# Side-chain choices in a minibinder for ribonuclease M5

The target is the Toprim domain of ribonuclease M5 from Streptococcus pneumoniae. Its binding site combines a helical edge with hydrophobic strand residues and neighboring loops.

Target sequence: SQVIVVEGRDDTVNLKRYFDVETYETRGSAINDQDIERIQRLHQRHGVIVFTDPDFNGERIRRMIMTAIPTVQHAFLKRDEAVP

Starting 76-residue minibinder: SEPFDTMTAYEMRSALALTAAIIFLKGKSKDPEMRKLAKEVKPEVDKLKAKLKAEKSLKRKRQLVEKIVELAIELL

Modelled complex:
């Protein structure tokens, strides 16, 4: 199954409240080459969906991943019209 | 009034956002069986979302979100 890229452990805990999915935690606002290589491998084997927070750091991480790996898929928090 | 505050709402919104994204992405999949499954799942999720909007009980809201996620996981 696909892997969800999140910013940190708190995001993994929040998602696992409802989703039994694998995550990759970037744990910072800057993604290095090692992170990109790991995410590329995950994307090739399983598929990757980037699901970071809609704040400055989360969007920066998303752009860095998208620039390096243009074929990753994206999910966006706050685009869902569901209950707050 | 409620101790289940902003973090509980955040968790539900996150789960619903990811569900919506999964359905959208699988609806555009190059795999025709995945597109078909996404088309079958979407109306069931929409029905549950409508129930969720009308629901006032936090416990029942959580149960509805759990059911929505169960449908989305079939697409993963």
């Amino acid at each position: 199954s696909q892997v969800i890229v999140v910013e940190g452990r708190d995001d993994t805990v929040n998602l696992k409240r409802y989703f039994d999915v694998e995550t990759y935690e970037t744990r910072g606002s800057a993604i290095n080459d090692q992170d990109i290589e790991r995410i590329q491998r995950l994307h090739q084997r399983h598929g990757v969906i980037v699901f970071t927070d809609p704040d400055f750091n989360g969007e920066r991480i998303r752009r860095m991943i998208m620039t390096a790996i243009p074929t990753v898929q994206h999910a966006f928090l706050k685009r869902d019209e569901a209950v707050p | 009034s409620e101790p289940f505050d902003t973090m509980t709402a955040y968790e539900m919104r996150s789960a619903l956002a990811l569900t919506a994204a999964i359905i959208f992405l699988k609806g555009k999949s190059k795999d025709p069986e995945m597109r078909k499954l996404a088309k079958e799942v979407k109306p069931e999720v929409d029905k549950l979302k409508a129930k969720l909007k009308a629901e006032k009980s936090l416990k029942r809201k959580r149960q509805l979100v759990e059911k929505i996620v169960e449908l989305a996981i079939e697409l993963l």

At the start, binder helix 1 lies across target residues including Tyr18, Phe19 and Phe51, with helix 3 alongside. All structures and binding outcomes here come from computation, not measurement. Each variant mutates the best binder so far, called the parent.

## 1. What happens with alanine 17 to leucine plus glutamate 66 to aspartate?

The pair is strongly disfavored by the calculation. In the parent, Ala17 on helix 1 rests against target Phe51 and Leu77, and Glu66 on helix 3 meets target Tyr18. Leucine may crowd its neighbors, or the shorter aspartate may lose reach. The variant has no reliable modelled pose, and neither mutation can be singled out.

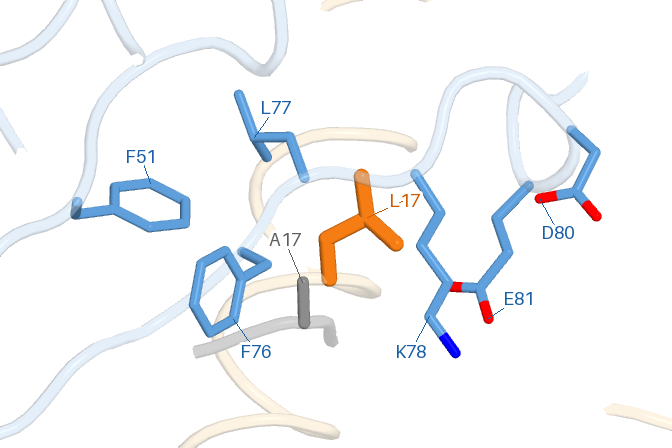
Alanine 17 to leucine, with the old side chain gray, the new one orange, and target residues including Phe51 and Leu77 blue. Dashes in these pictures mark polar contacts in a single prediction; some don't hold up in repeat predictions, and the text doesn't count them.

## 2. How does leucine 18 to glutamine fare?

Predicted binding is greatly reduced. Binder Leu18, on helix 1, sits among target Ile4, Phe19 and Phe51. The variant cannot be placed with confidence, plausibly because these hydrophobic side chains offer a polar amide no hydrogen-bond partners.

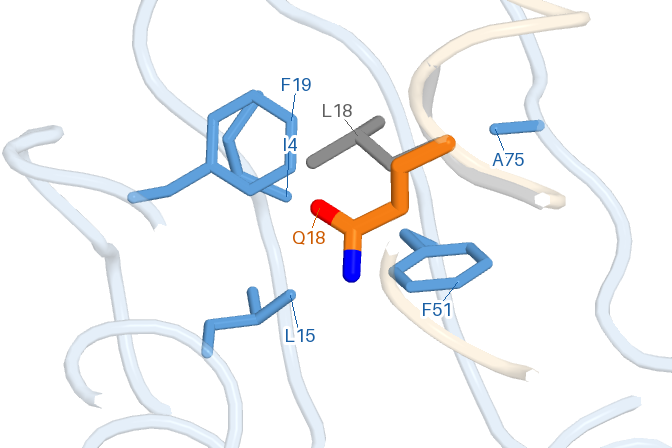
Leucine 18 to glutamine, overlaid on the parent's pose beside target Ile4, Phe19 and Phe51.

## 3. What does leucine 76 to tyrosine do?

It is predicted to be beneficial, and this variant becomes the parent. The binder's terminal leucine only grazes the target, whereas tyrosine packs against target Phe19 and Val21, perhaps thanks to its longer reach. Elsewhere, binder Pro3 and Phe4 gain contact with target Tyr18 as Met12 and Ala15 lose it, so the benefit may not be purely local.

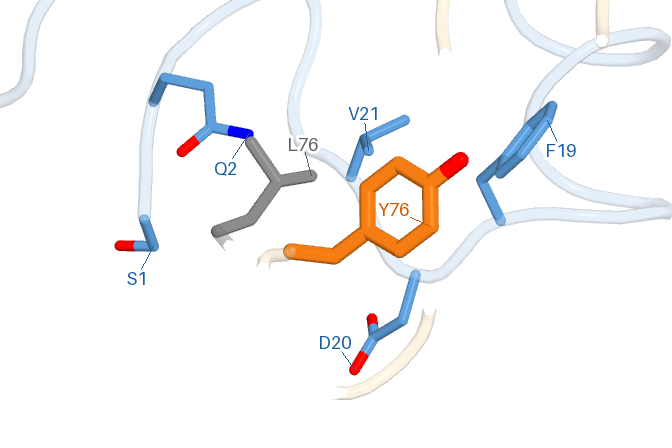
Leucine 76 to tyrosine, near target Gln2, Phe19 and Val21.

## 4. What follows from alanine 15 to tyrosine?

The calculation strongly disfavors it. Binder Ala15, on helix 1, touches target Phe19. Tyrosine instead meets target Asn14 and Tyr18, hydrogen bonding to Asn14, while binder Met7 and Glu11 lose their contacts with that Tyr18. The large ring seems to displace interactions worth more than those it adds.

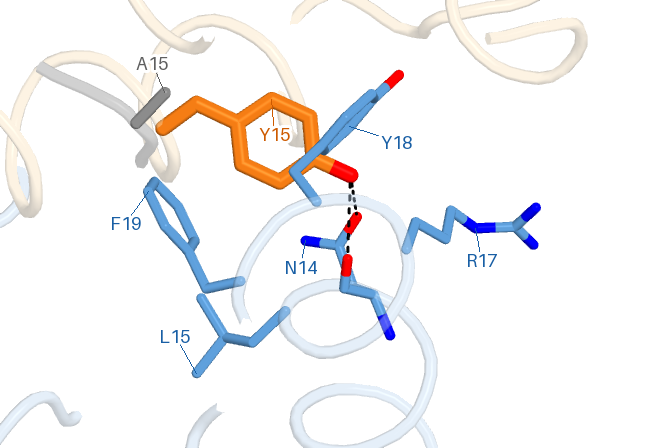
Alanine 15 to tyrosine, beside target Asn14, Tyr18 and Phe19.

## 5. How does alanine 9 to lysine affect the design?

Predicted binding is reduced. Binder Ala9, early in helix 1, brushes target Val83 and Pro84, and lysine only skims Val83. Binder Pro3 also trades contact with target Arg17 for a backbone hydrogen bond to target Tyr18. These small shifts do not clearly explain the loss.

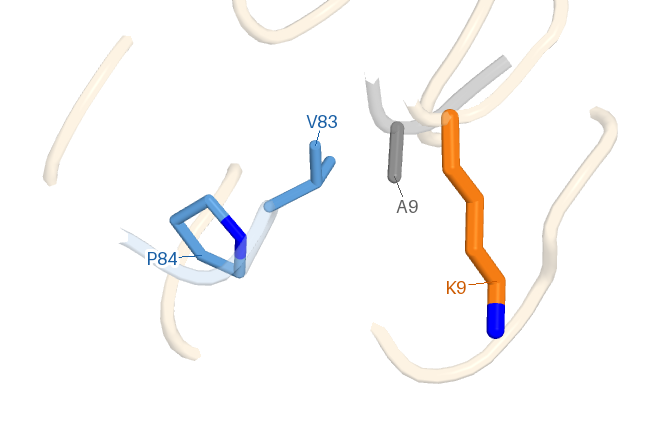
Alanine 9 to lysine, next to target Val83 and Pro84.

## 6. What is the effect of arginine 13 to proline?

The mutation is predicted to be severely deleterious. Binder Arg13 lies along target Arg79, Asp80 and Val83 and hydrogen bonds to the Pro84 backbone. Proline cannot donate that bond and probably distorts helix 1, which may be why no dependable pose emerges.

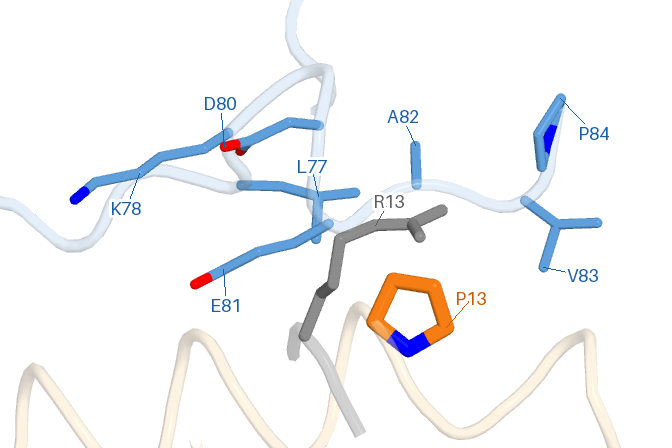
Arginine 13 to proline, by the target loop containing Asp80, Val83 and Pro84.

## 7. What happens with glutamate 11 to aspartate?

Predicted binding is sharply reduced. On helix 1, binder Glu11 forms a salt bridge with target Arg17 and a hydrogen bond with target Tyr18. Aspartate keeps the hydrogen bond but loses the salt bridge. It has the same charge and one less methylene, suggesting that reach matters here.

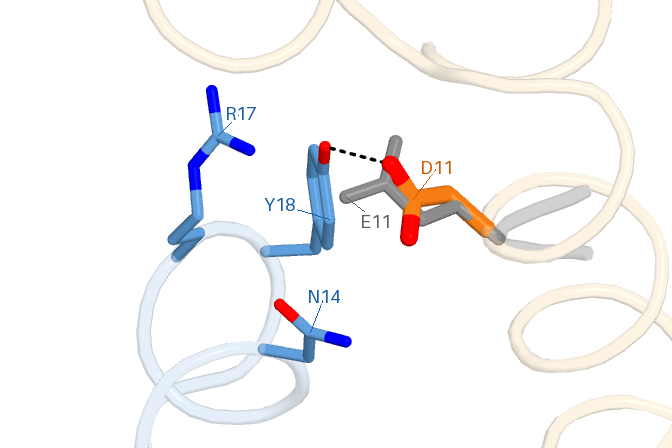
Glutamate 11 to aspartate, with target Asn14, Arg17 and Tyr18.

## 8. How does threonine 19 to valine fare?

It is heavily disfavored by the calculation. Binder Thr19, on helix 1, scarcely reaches target Phe19, while valine packs against it. That added contact does not explain the result. Losing the hydroxyl may matter, as may the loss of packing between binder Met12 and target Val83.

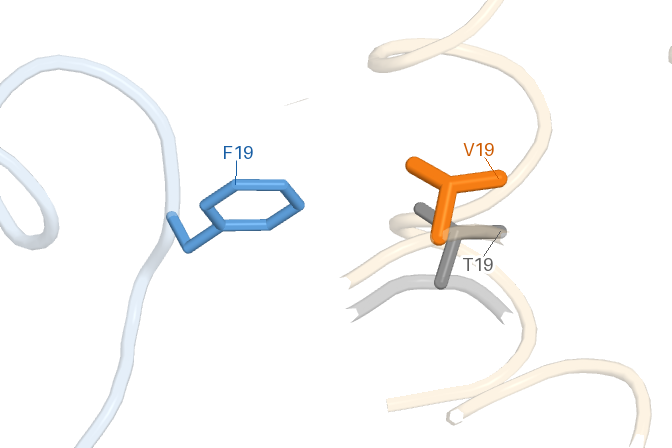
Threonine 19 to valine, beside target Phe19.

## 9. What does alanine 15 to arginine do?

It is predicted to be highly deleterious, and the modelled complex is uncertain. A long, charged side chain replaces the methyl group facing target Phe19. Together with the tyrosine variant, this suggests that binder position 15 has little room for bulk.

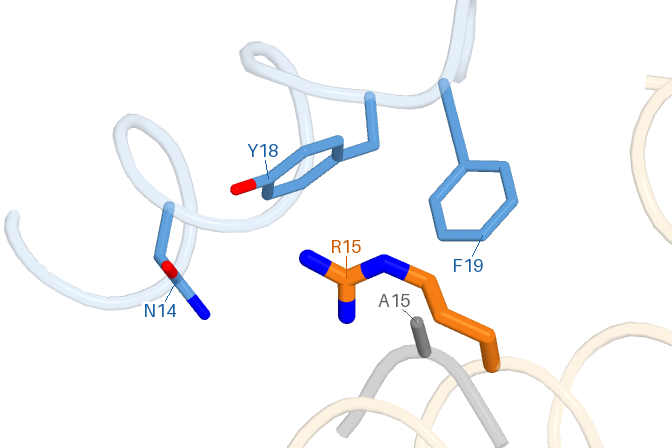
Alanine 15 to arginine, near target Asn14, Tyr18 and Phe19.

## 10. What follows from lysine 61 to tyrosine?

The calculation disfavors this variant. From helix 3, binder Lys61 hydrogen bonds to the backbone of target Ala82 and touches Pro84. Tyrosine keeps both contacts and adds target Val83, but binder Met12 loses its own contact there. The ring may simply compete with existing packing.

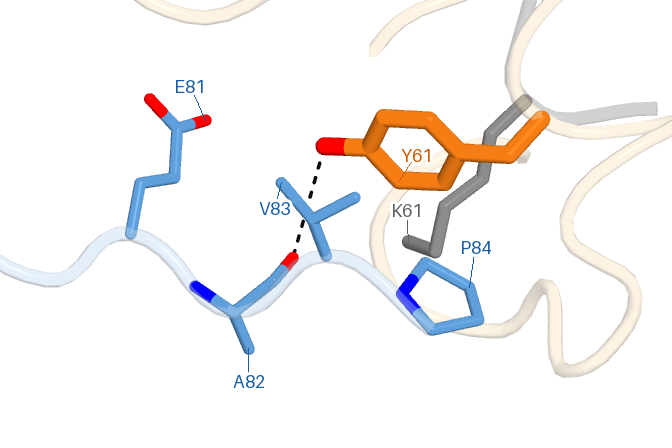
Lysine 61 to tyrosine, alongside target Ala82, Val83 and Pro84.

## 11. How does isoleucine 73 to asparagine affect the design?

Predicted binding is improved, and the mutation is carried forward. Binder Ile73, on helix 3, has no consistent target contact. Asparagine hydrogen bonds to the backbone of target Tyr18 and Asp20 and lies against Phe19 and Asp20. Its amide appears to suit this accessible backbone, although binder Tyr10 loses its hydrogen bond to target Asp53.

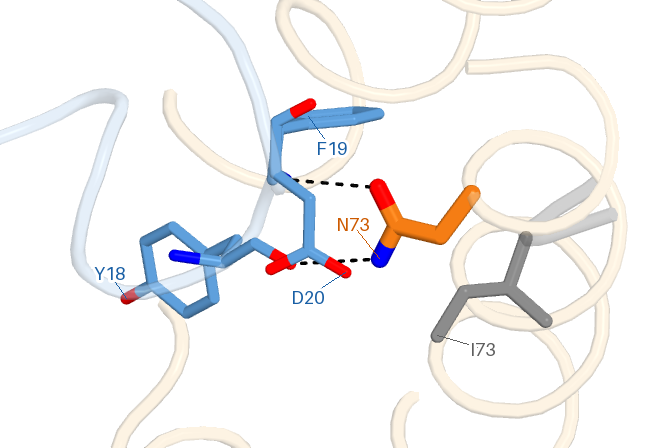
Isoleucine 73 to asparagine, with target Tyr18, Phe19 and Asp20.

## 12. What happens with serine 14 to methionine plus leucine 18 to isoleucine?

The pair is favored by the calculation, and both helix 1 mutations join the parent. Binder Ser14 touches only target Phe51, whereas methionine also reaches Asn14, Leu15 and Tyr18. Binder Ile18 keeps target Ile4, Phe19 and Phe51 and exchanges Ile49 for Leu15. Fuller hydrophobic packing is a likely reason, but neither mutation is tested alone.

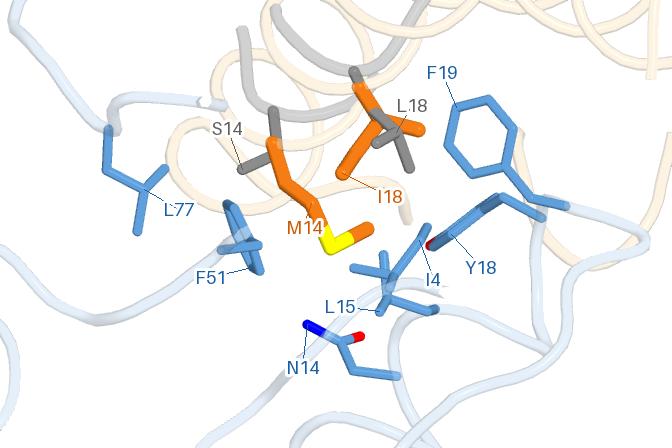
Serine 14 to methionine and leucine 18 to isoleucine, among target Ile4, Leu15, Tyr18, Phe19 and Phe51.

## 13. What is the effect of proline 3 to leucine?

It is predicted to be neutral, so the parent keeps proline. In the binder's opening loop, Pro3 touches target Tyr18, and leucine touches Arg17 as well. Extra packing at this probably flexible edge seems to add little.

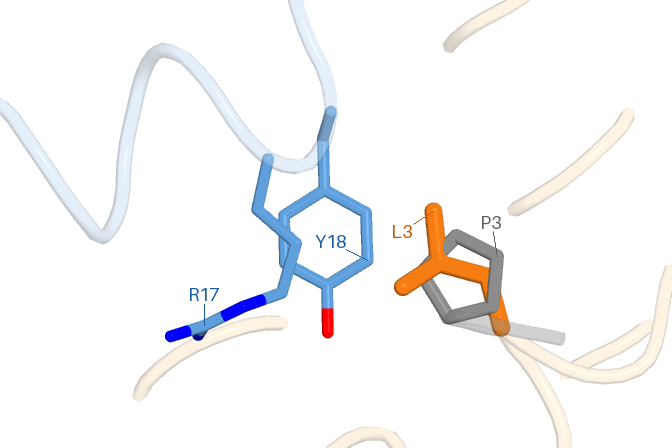
Proline 3 to leucine, beside target Arg17 and Tyr18.

## 14. How does methionine 12 to glutamate fare?

Predicted binding is greatly reduced, with no trustworthy pose for the variant. Binder Met12, on helix 1, rests on target Val83. A carboxylate there would probably have to shed water against a nonpolar side chain that offers nothing in return.

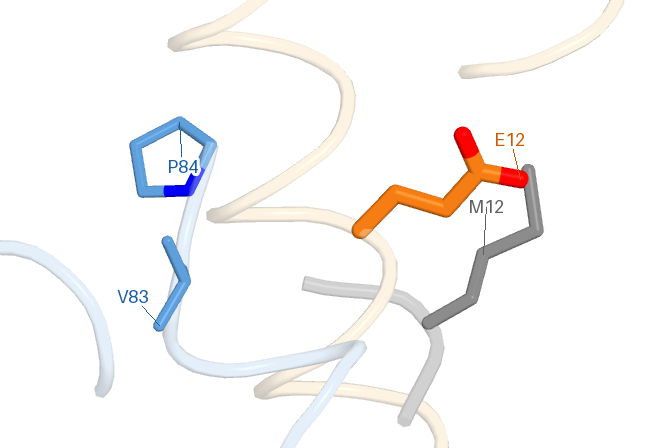
Methionine 12 to glutamate, near target Val83 and Pro84.

## 15. What does tyrosine 76 to leucine do?

The mutation is predicted to be beneficial and is kept. Binder Tyr76 touches target Ser1, Gln2, Asp20 and Val21, with hydrogen bonds to the Gln2 and Glu22 backbones. Leucine gives up those bonds and settles against target Gln2, Phe19 and Asp20, while binder Ile22 regains Phe19.

This reverses variant 3, but in a parent that now carries Met14, Ile18 and Asn73. In both comparisons the favored residue reaches target Phe19, suggesting that the best choice depends on how the rest of the binder positions the terminus.

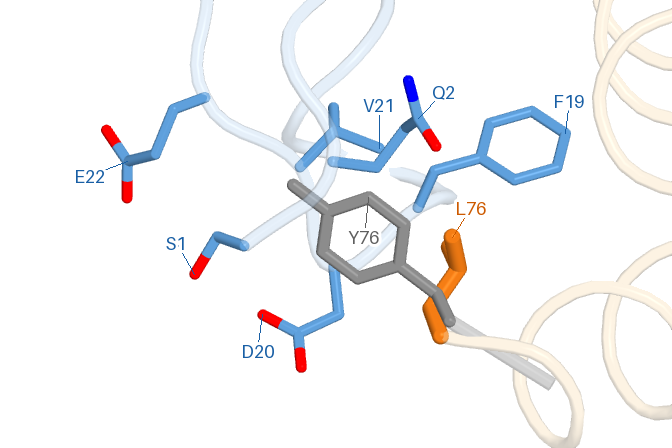
Tyrosine 76 to leucine, with target Gln2, Phe19, Asp20 and Val21.

## 16. What follows from phenylalanine 24 to alanine?

Predicted binding is essentially unchanged, and phenylalanine stays. Binder Phe24, late in helix 1, lies against target Gln73, which alanine hardly reaches. Contacts elsewhere with target Ala75, Ala82 and Pro84 also lapse, so the ring and this packing appear dispensable.

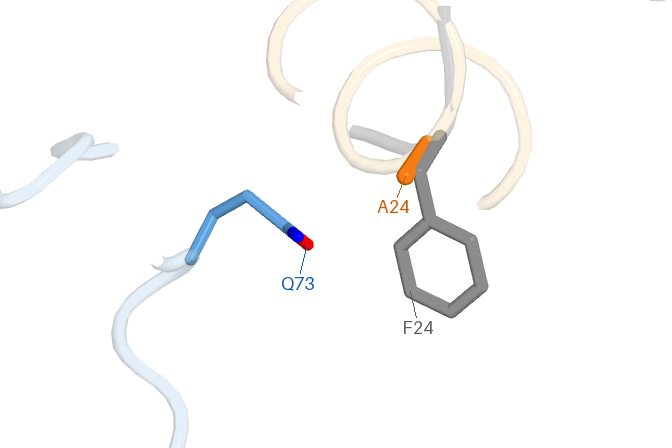
Phenylalanine 24 to alanine, next to target Gln73.

## What this target wants from a binder

The best design overall is variant 15, with predicted binding greatly improved over the start and a confidently modelled interface. It carries serine 14 to methionine, leucine 18 to isoleucine and isoleucine 73 to asparagine.

Final sequence: SEPFDTMTAYEMRMALAITAAIIFLKGKSKDPEMRKLAKEVKPEVDKLKAKLKAEKSLKRKRQLVEKIVELANELL

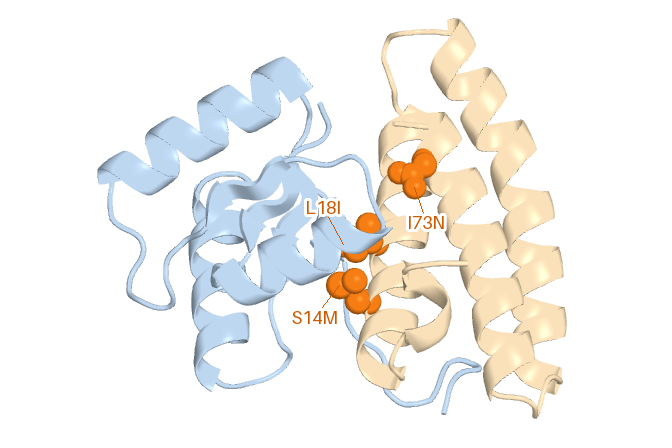
The final complex, with the target pale blue, the binder pale orange and side chains that differ from the start as orange spheres.

The predictions favor a hydrophobic center on helix 1, where binder Met14 and Ile18 together cover target Ile4, Leu15, Phe19 and Phe51. Beside them, they favor a small residue at binder position 15, and possibly at 17.

Around that center, the favored binder has Glu11 reaching target Arg17, nonpolar Met12 against target Val83, Arg13 and Lys61 along the same loop, and Asn73 bonding to the target backbone. Position 76 does best with a side chain that reaches target Phe19, while positions 3 and 24 tolerate the substitutions tried.

The calculations argue against a polar residue at binder position 18, a negative charge at 12, proline within helix 1, a shorter acid at 11, lysine at 9 and valine at 19. They also disfavor new contacts that come at the cost of established ones, as with tyrosine at 15 or 61.